Designing a minibinder against CasB

The binder covers a mostly helical surface of CasB, a subunit of the CRISPR Cascade complex. The patch is rich in positively charged arginines, with polar and hydrophobic side chains among them.

Target sequence: MADEIDAMALYRAWQQLDNGSCAQIRRVSEPDELRDIPAFYRLVQPFGWENPRHQQALLRMVFCLSAGKNVIRHQDKKSEQTTGISLGRALANSGRINERRIFQLIRADRTADMVQLRRLLTHAEPVLDWPLMARMLTWWGKRERQQLLEDFVLTTNKNA

Starting design, a 74-residue helical minibinder: DDDYYRRRFRRAERRYRAALRRGPADPDQAALELWDILDIGDEYLARRGLGDLAYAGYESDDDDYYYFLRRLFA

Modelled complex:
């Protein structure tokens, strides 16, 4: 199936969750624990959870959003011809992320990678293009890790 | 000065230990407090011209680097 998850709709749905549902989702320690949370299923069902192709992407997206409602701060790209602010650039722009943490993320195996990423998000409170990040999370792999490092390092050097 | 960094290090350690006691309530807080400790160490070593030691800690796990820093600020 070629359908993509509507990232901005998911972001808005997360922002609109009642405090109790938000608190339940935020207490998980790793993505797979979301499968124990009733509020998680209510959040993701409209976004194609029942399609197995979407499940990993939704787990990654919601786990990252669970850093908090004020943590991932979406900013629209300036035009359709420009690239939005990537995660690597946003982490560098925060001025709060030691490069050591990026290497730990890139080296982390599955599950530990998302735990490290949520910690980065909580610490940085980044301003970024959420749909761009959601696409990165959908296809999360070696290339995406390399691009994250490249964007972080090049942006850090420019800001120095 | 060395006293400034030692005081910052000790304050960060207290926050880290407090976060460890609260562990289940906030699953990431202890890790983030440890990150603050290690960042203080990086800053101190860089100011002392000892950045190579921070790089060595960079490649070790966080607990090993923390142990090193505790001995440094003892």
């Amino acid at each position: 199936m070629a359908d993509e998850i509507d990232a901005m709709a998911l972001y808005r749905a997360w922002q609109q969750l009642d405090n109790g549902s938000c608190a339940q989702i935020r207490r998980v320690s790793e993505p797979d624990e979301l499968r124990d949370i009733p509020a998680f299923y209510r959040l993701v069902q409209p976004f194609g959870w029942e399609n197995p192709r979407h499940q990993q992407a939704l787990l990654r997206m919601v786990f990252c959003l669970s850093a908090g409602k004020n943590v991932i701060r979406h900013q629209d790209k300036k035009s359709e011809q420009t690239t939005g602010i990537s995660l690597g650039r946003a982490l560098a722009n925060s001025g709060r992320i030691n490069e050591r943490r990026i290497f730990q993320l890139i080296r982390a195996d599955r599950t530990a990678d998302m735990v490290q990423l949520r910690r980065l998000l909580t610490h940085a409170e980044p301003v970024l293009d959420w749909p761009l990040m959601a696409r990165m999370l959908t296809w999360w792999g070696k290339r995406e890790r390399q691009q994250l490092l490249e964007d972080f390092v090049l942006t850090t050097n420019k800001n120095a | 000065d060395d006293d400034y960094y030692r005081r910052r290090f000790r304050r960060a350690e207290r926050r880290y230990r407090a976060a460890l006691r609260r562990g289940p309530a906030d699953p990431d807080q202890a890790a983030l407090e440890l990150w603050d400790i290690l960042d203080i160490g990086d800053e101190y070593l860089a100011r002392r011209g000892l950045g190579d030691l921070a790089y060595a800690g960079y490649e070790s796990d966080d607990d090993d680097y923390y142990y090193f820093l505790r001995r440094l600020f003892a």

All structures and outcomes here are computed, not measured, and come from assessing the interface of each predicted complex. Each candidate is made from the working design, the best so far, and is compared with it. Replacements are always in the binder, and CasB residues are marked as the target's.

Candidate 1. Leu32Phe and Ala46Arg in helix 2 come with Gly57Ser in helix 3. Leu32 rests against target Arg119 and Thr122, Gly57 grazes target Arg100, and Ala46 has no lasting contact. Per the model, the combination probably enhances recognition of the target, and it becomes the working design. Phe32 also reaches target His123, Ser57 hydrogen-bonds to target Arg100, and binder Tyr58 gains hydrogen bonds to target Glu99 and Gln104. These additions may outweigh lost contacts with target Ser29 and Arg118, although no single replacement can take the credit.

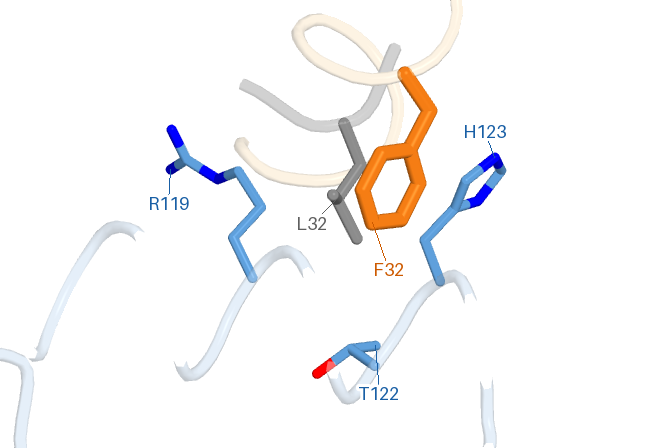
Leu32Phe beside target Arg119, Thr122 and His123, with the old side chain gray, the new one orange and target residues blue. Only one of the repeated predictions is pictured each time, with dashes for its possible hydrogen bonds; the text follows the consensus of the predictions, so the two can differ.

Candidate 2. Asp26Gly changes a loop residue with no regular target partner, and Leu38Glu changes a helix 2 residue that brushes target Arg100 and Arg101. Under this pair, predicted affinity moves downward, and the working design stays. Glu38 lies against both arginines and forms a salt bridge with target Arg101, which gains another to binder Asp39 but loses one to binder Asp62. Either this exchange or a more flexible loop could be responsible.

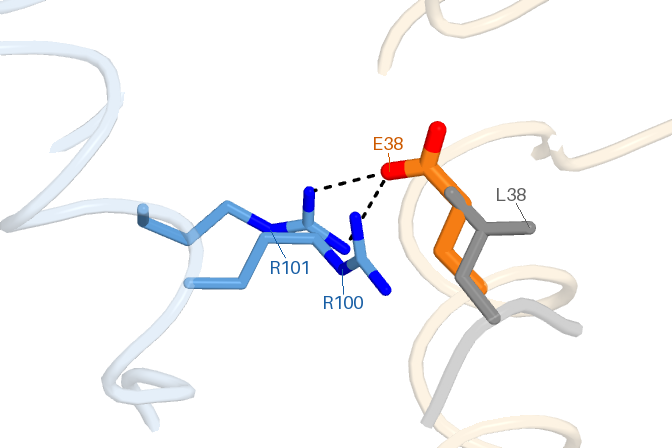
Leu38Glu with target Arg100 and Arg101.

Candidate 3. Ala31Trp and Asp39Ser both fall in helix 2, where Ala31 sits against target Arg119 and Asp39 hydrogen-bonds to target Asn98. The computed outcome is a binder likely far looser than the working design, and the pair is dropped. No reliable placement emerges, so new contacts cannot be read. Tryptophan may crowd a small space, and serine may be too short to reach target Asn98.

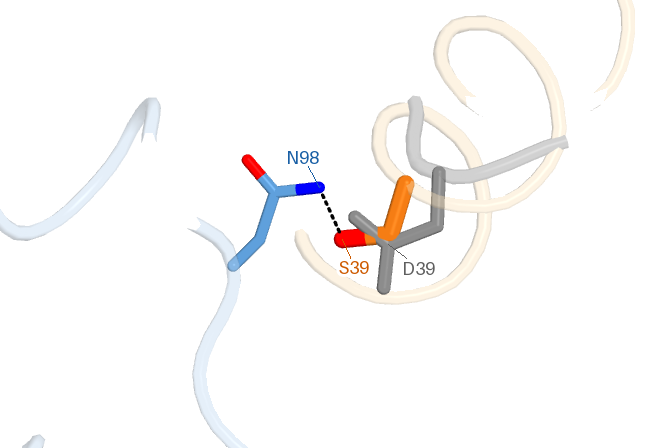
Asp39Ser next to target Asn98.

Candidate 4. Leu38Glu is tried alone, again replacing the leucine that skims target Arg100 and Arg101. Per the model, it probably leaves recognition intact, and it is not adopted. Glu38 and binder Asp39 form salt bridges with target Arg101, while contacts with target His123, Phe103 and Gln104 are lost, so gains and losses may cancel. This points to Asp26Gly as the liability in candidate 2, at least alongside Glu38.

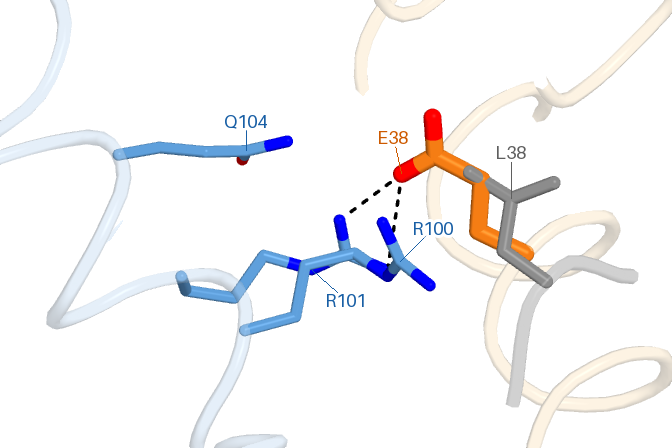
Leu38Glu among target Arg100, Arg101 and Gln104.

Candidate 5. Phe32Leu and Arg46Ala restore two starting residues. Phe32 touches target Arg119, Thr122 and His123, while Arg46 has no stable partner on CasB. Under these reversions, modelled affinity moves sharply downward, so Phe32 and Arg46 stay. Leu32 misses target His123, and binder Tyr58 loses its hydrogen bonds to target Glu99 and Gln104. Ser57 alone appears insufficient for the earlier gain. The aromatic ring is a plausible contributor, but an indirect role for Arg46 remains possible.

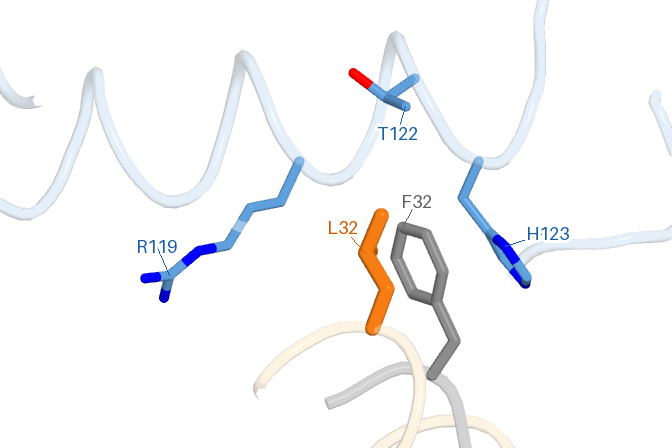
Phe32Leu facing target Arg119, Thr122 and His123.

Candidate 6. Tyr44Phe alters a helix 2 residue without persistent target contact, and Glu59Leu alters a helix 3 residue lying against target Phe103. The prediction is a binder likely much looser than the working design, and neither is kept. Leu59 contacts target Arg107 instead, and the backbone hydrogen bond between binder Tyr58 and target Gln104 disappears. Leucine may shift helix 3 unfavorably, or the Tyr44 hydroxyl may matter within the binder.

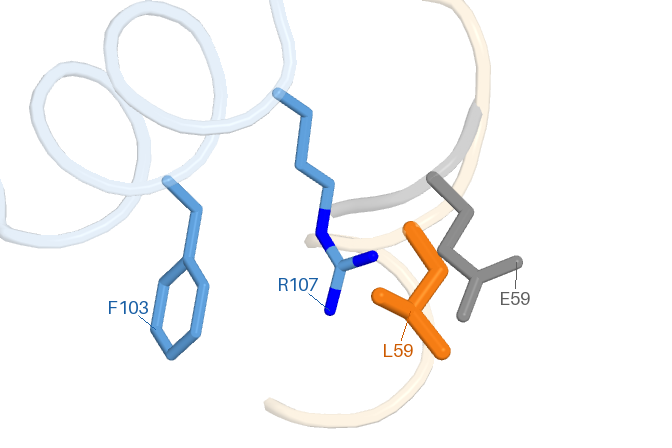
Glu59Leu with target Phe103 and Arg107.

Candidate 7. Phe32Tyr accompanies Tyr58Gly. Phe32 covers target Arg119, Thr122 and His123, while Tyr58 in helix 3 engages target Glu99, Arg100, Phe103 and Gln104. Per the model, the pair probably impairs recognition severely, and it is set aside. The binder's position becomes uncertain. Removing a ring that supplies both packing and a hydrogen-bonding hydroxyl is a likely cause, though the effect of Tyr32 cannot be separated.

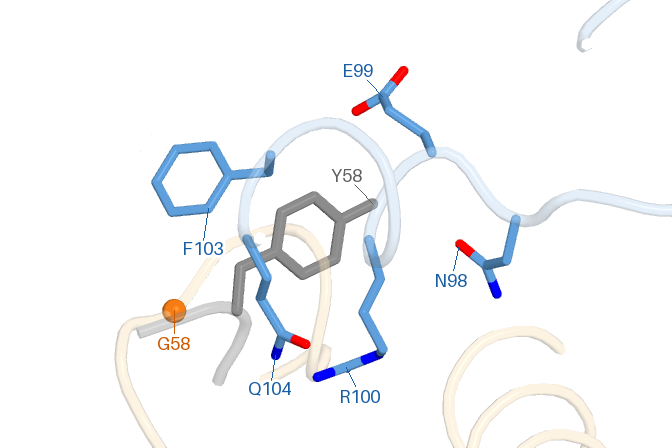
Tyr58Gly, laid onto the earlier design's pose, with target Asn98, Glu99, Arg100, Phe103 and Gln104.

Candidate 8. Phe32Ile replaces the ring beside target Arg119, Thr122 and His123, and Tyr65Phe alters a helix 4 residue resting on target Arg100. Under these replacements, expected affinity moves steeply downward, and the working design is unchanged. The predicted complex is too uncertain to show contacts. Branched isoleucine may fit poorly where a flat ring lay, and the missing Tyr65 hydroxyl may also count.

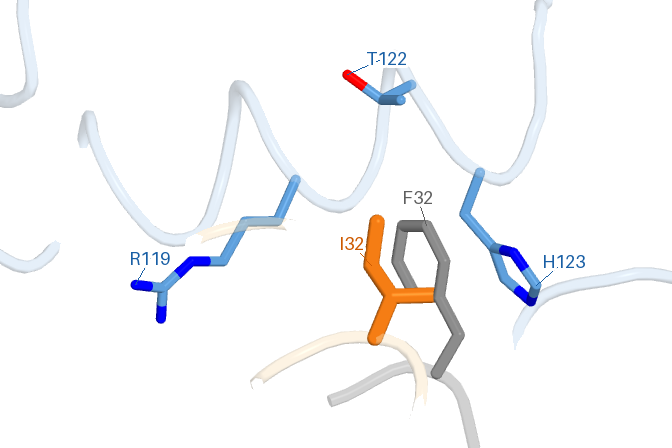
Phe32Ile near target Arg119, Thr122 and His123.

Candidate 9. Phe32Ser and Trp35Glu change neighbors on one face of helix 2. Both old rings touch target Arg119 and His123, with Phe32 also on target Thr122 and Trp35 on target Arg101 and Leu120. The modelled binder is likely far looser than the working design and is discarded. It finds no dependable docking position, which suggests that a negative charge cannot make up for lost aromatic packing, even among arginines.

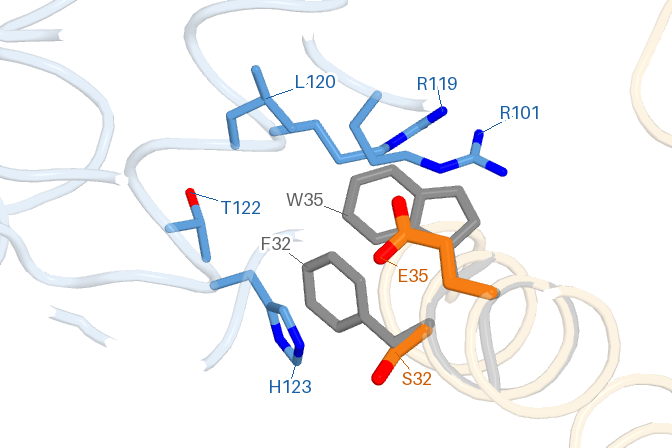
Trp35Glu and Phe32Ser, overlaid on the earlier design's pose, with target Arg101, Arg119, Leu120, Thr122 and His123.

Candidate 10. Leu38Phe is paired with Asp42Asn in helix 2. Leu38 lightly touches target Arg100 and Arg101, while Asp42 hydrogen-bonds to target Asn98 and forms a salt bridge with target Arg100. Per the model, the pair probably impairs recognition greatly, and it is not kept. The binder cannot be placed with confidence. Neutral asparagine cannot form the salt bridge and phenylalanine adds bulk, either of which could explain the loss.

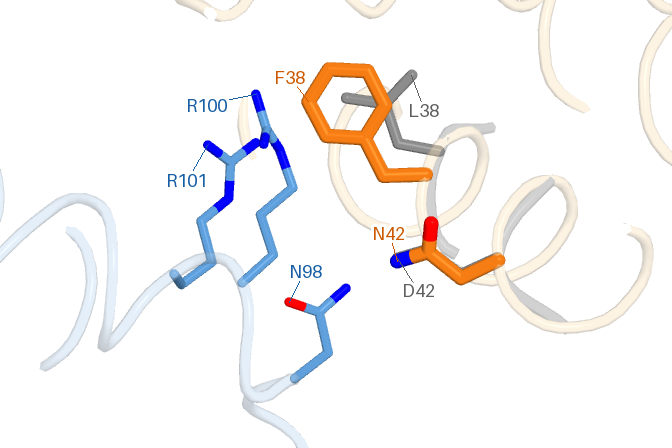
Asp42Asn and Leu38Phe beside target Asn98, Arg100 and Arg101.

Candidate 11. Ala54Val enlarges a helix 3 residue that just reaches target Arg100. Under Ala54Val, predicted affinity moves upward, and valine enters the working design. Val54 still only grazes that arginine, while binder Tyr58 loses its backbone hydrogen bond with target Gln104 and binder Glu59 leaves target Phe103. The contacts do not explain the gain; better packing within the binder is one possibility.

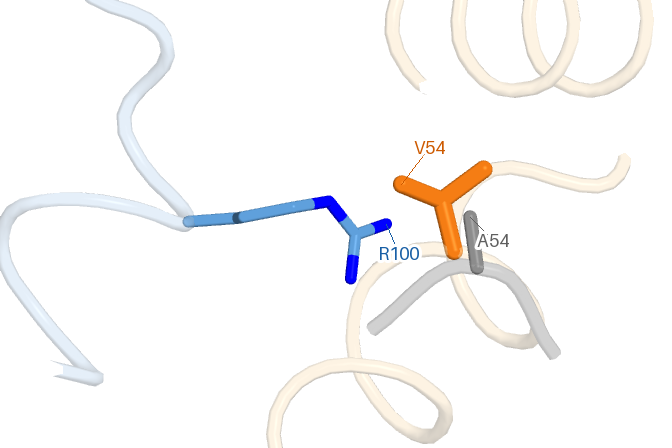
Ala54Val next to target Arg100.

Candidate 12. Ile37Val trims a helix 2 residue that has no sustained contact with CasB. The computed outcome is a binder likely on par with the working design, so Ile37 stays. Val37 is likewise unengaged, and binder Tyr55 loses its packing against target Phe103. The position appears to tolerate a slightly smaller hydrophobic side chain.

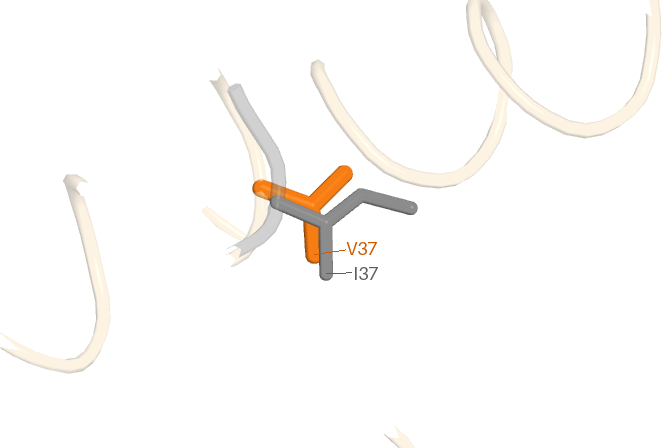
Ile37Val, with no target residue close enough to draw.

Candidate 13. Trp35Tyr changes the ring system spanning target Arg101, Arg119, Leu120 and His123. Per the model, it probably impairs recognition, and Trp35 is retained. Tyr35 keeps both arginines but misses target Leu120 and His123. The breadth of tryptophan's fused rings seems to matter beyond aromatic character alone.

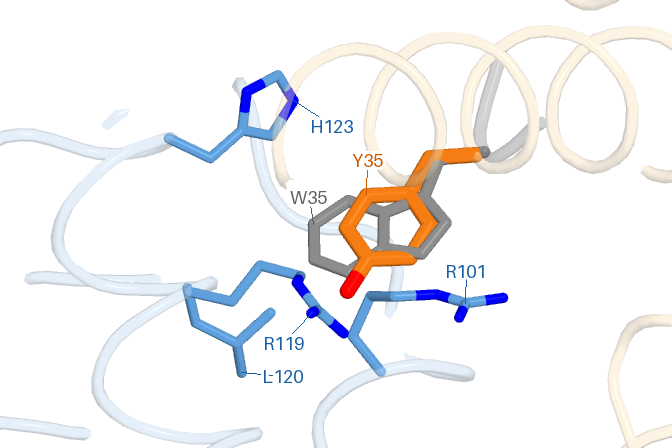
Trp35Tyr among target Arg101, Arg119, Leu120 and His123.

Candidate 14. Glu59Gly comes with Tyr67Ala. Glu59 now only brushes target Arg107, and Tyr67 in helix 4 has no consistent target partner. Under this pair, modelled affinity moves upward, and both are carried forward. Gly59 lightly touches target Phe103, and binder Tyr58 regains its backbone hydrogen bond with target Gln104. Given the leucine in candidate 6, small size may help here more than loss of charge, but neither replacement at position 59 is tested alone.

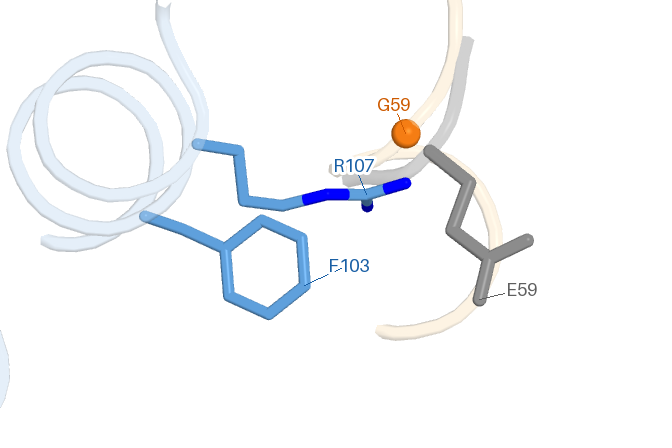
Glu59Gly with target Phe103 and Arg107.

Candidate 15. Pro27Tyr changes a loop residue at the fringe of target Arg119, and Tyr55Ile changes a helix 3 residue skimming target Phe103. The predicted binder is likely much looser than the working design and is set aside. Neither new residue holds a target contact. Such faint losses hardly explain so large a drop; altered loop shape or helix packing may contribute.

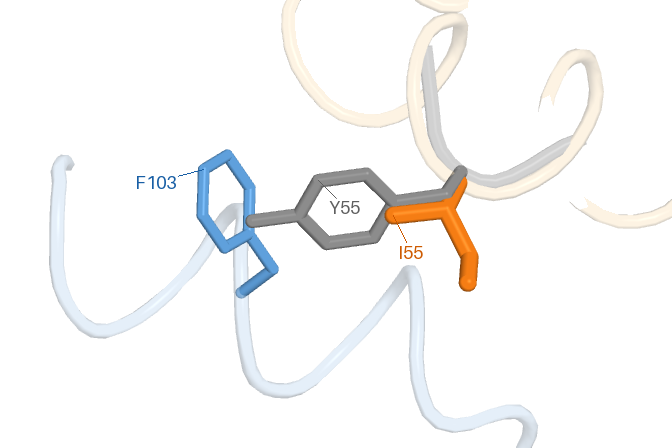
Tyr55Ile near target Phe103.

Candidate 16. Asp42Trp replaces the carboxylate that links target Asn98 and Arg100. Per the model, it probably impairs recognition severely, so Asp42 stays. Trp42 merely leans on target Asn98, and binder Asp39, Ser57 and Tyr58 each lose a hydrogen bond. Target Arg100 picks up binder Ser60 and Asp62, but this apparently cannot repair a polar network disrupted by a bulky, neutral ring.

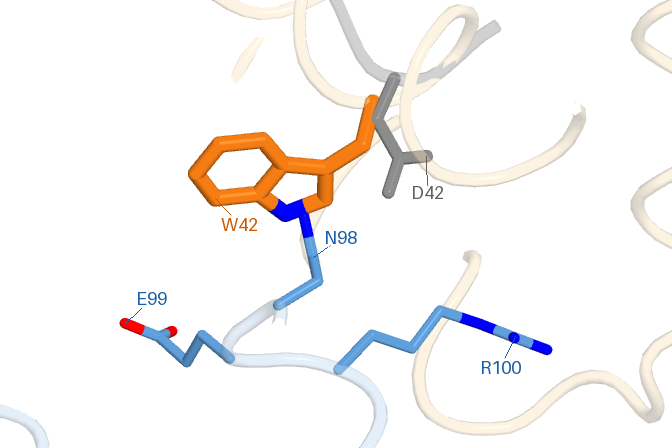
Asp42Trp beside target Asn98, Glu99 and Arg100.

Candidate 17. Pro27Glu, Val54Glu and Ser57Glu add negative charge. Pro27 grazes target Arg119, while target Arg100 is brushed by Val54 and hydrogen-bonded by Ser57. Under the three replacements, computed affinity moves far downward, and none is kept. No new salt bridge forms, and Glu57 retains only the backbone hydrogen bond to target Arg100. The glutamates may shed water without finding good partners, or repel one another in an already acidic binder.

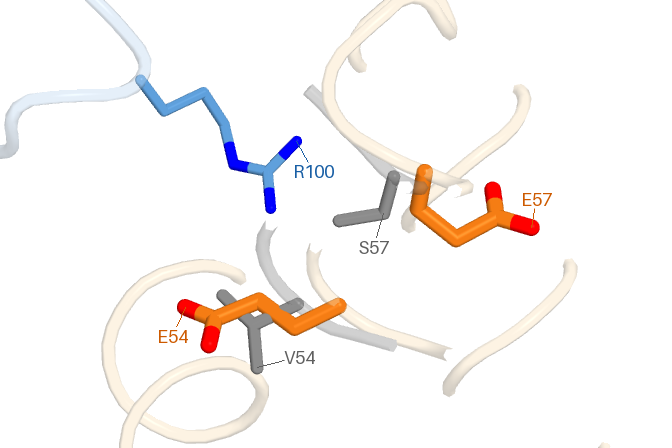
Ser57Glu and Val54Glu with target Arg100.

Candidate 18. Asp28Glu lengthens the helix 2 residue that forms a salt bridge with target Arg119. The modelled outcome is a binder likely far looser than the working design, and Asp28 remains. Glu28 keeps the bridge and adds packing against the same arginine, so the contacts leave the drop unexplained. The longer side chain may be costlier to hold in place.

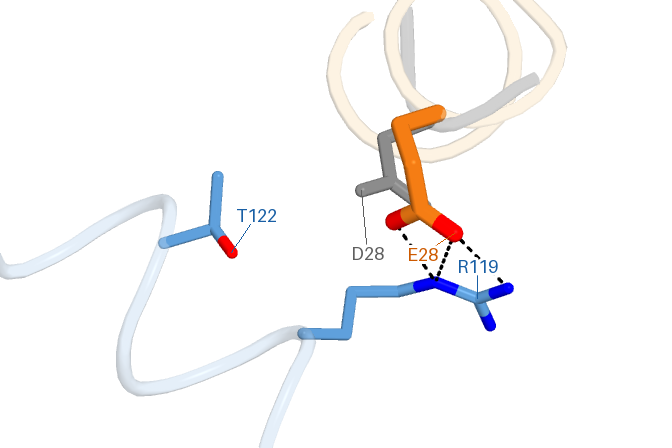
Asp28Glu near target Arg119 and Thr122.

Candidate 19. Leu50Met in a loop joins Leu53Ile and Val54Ala in helix 3. Neither leucine steadily contacts CasB, and Val54 just reaches target Arg100. Per the model, the set probably impairs recognition greatly, and it is dropped. Contacts are essentially unchanged and offer no explanation. Losing valine fits the result of candidate 11, though the other replacements may also disturb the binder's own packing.

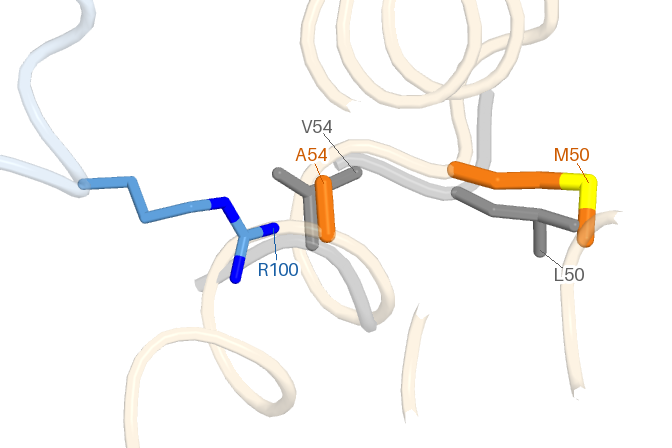
Val54Ala and Leu50Met with target Arg100.

The best design overall is candidate 14, which carries Leu32Phe, Ala46Arg, Ala54Val, Gly57Ser, Glu59Gly and Tyr67Ala. It is predicted to bind far better than the starting design, and its interface is modelled with confidence.

Final sequence: DDDYYRRRFRRAERRYRAALRRGPADPDQAAFELWDILDIGDEYLRRRGLGDLVYASYGSDDDDYYAFLRRLFA

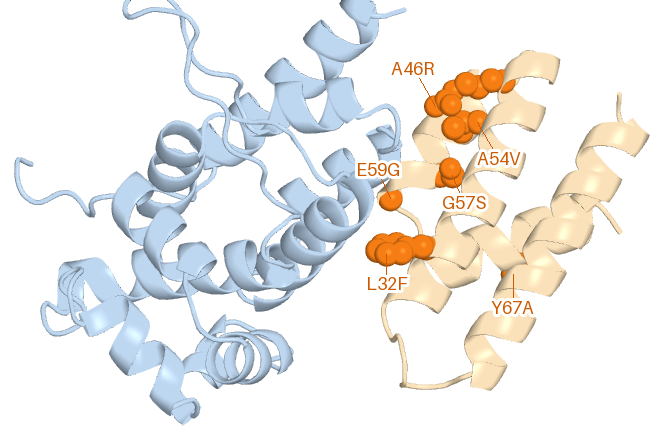
The whole final complex, with the target pale blue, the binder pale orange and side chains that differ from the start as orange spheres.

The predictions favor a binder that combines broad aromatic packing with short, well-placed polar side chains. On helix 2, Phe32 and Trp35 together cover target Arg101, Arg119, Leu120, Thr122 and His123, with small Ala31 alongside. On helix 3, Tyr58 spans target Glu99, Arg100, Phe103 and Gln104. Among these, only the preference for Trp35 is tested in isolation.

For the polar contacts, the predictions favor aspartate at binder position 28, facing target Arg119, and at position 42, linking target Asn98 and Arg100. Binder Asp39 adds a hydrogen bond to target Asn98, binder Ser57 and Tyr65 engage target Arg100, and binder Asp62 holds target Arg101 and Gln104. At the binder's edge, valine is preferred to alanine at position 54, and Gly59 is favored together with Ala67.

The predictions argue against shrinking the interface aromatics, putting a bulky neutral residue at position 42 or lengthening Asp28. They also suggest caution with the loop at binder positions 26 and 27. Although this surface is rich in arginine, no candidate that adds glutamate improves predicted binding, so the placement of negative charge appears to matter more than its amount.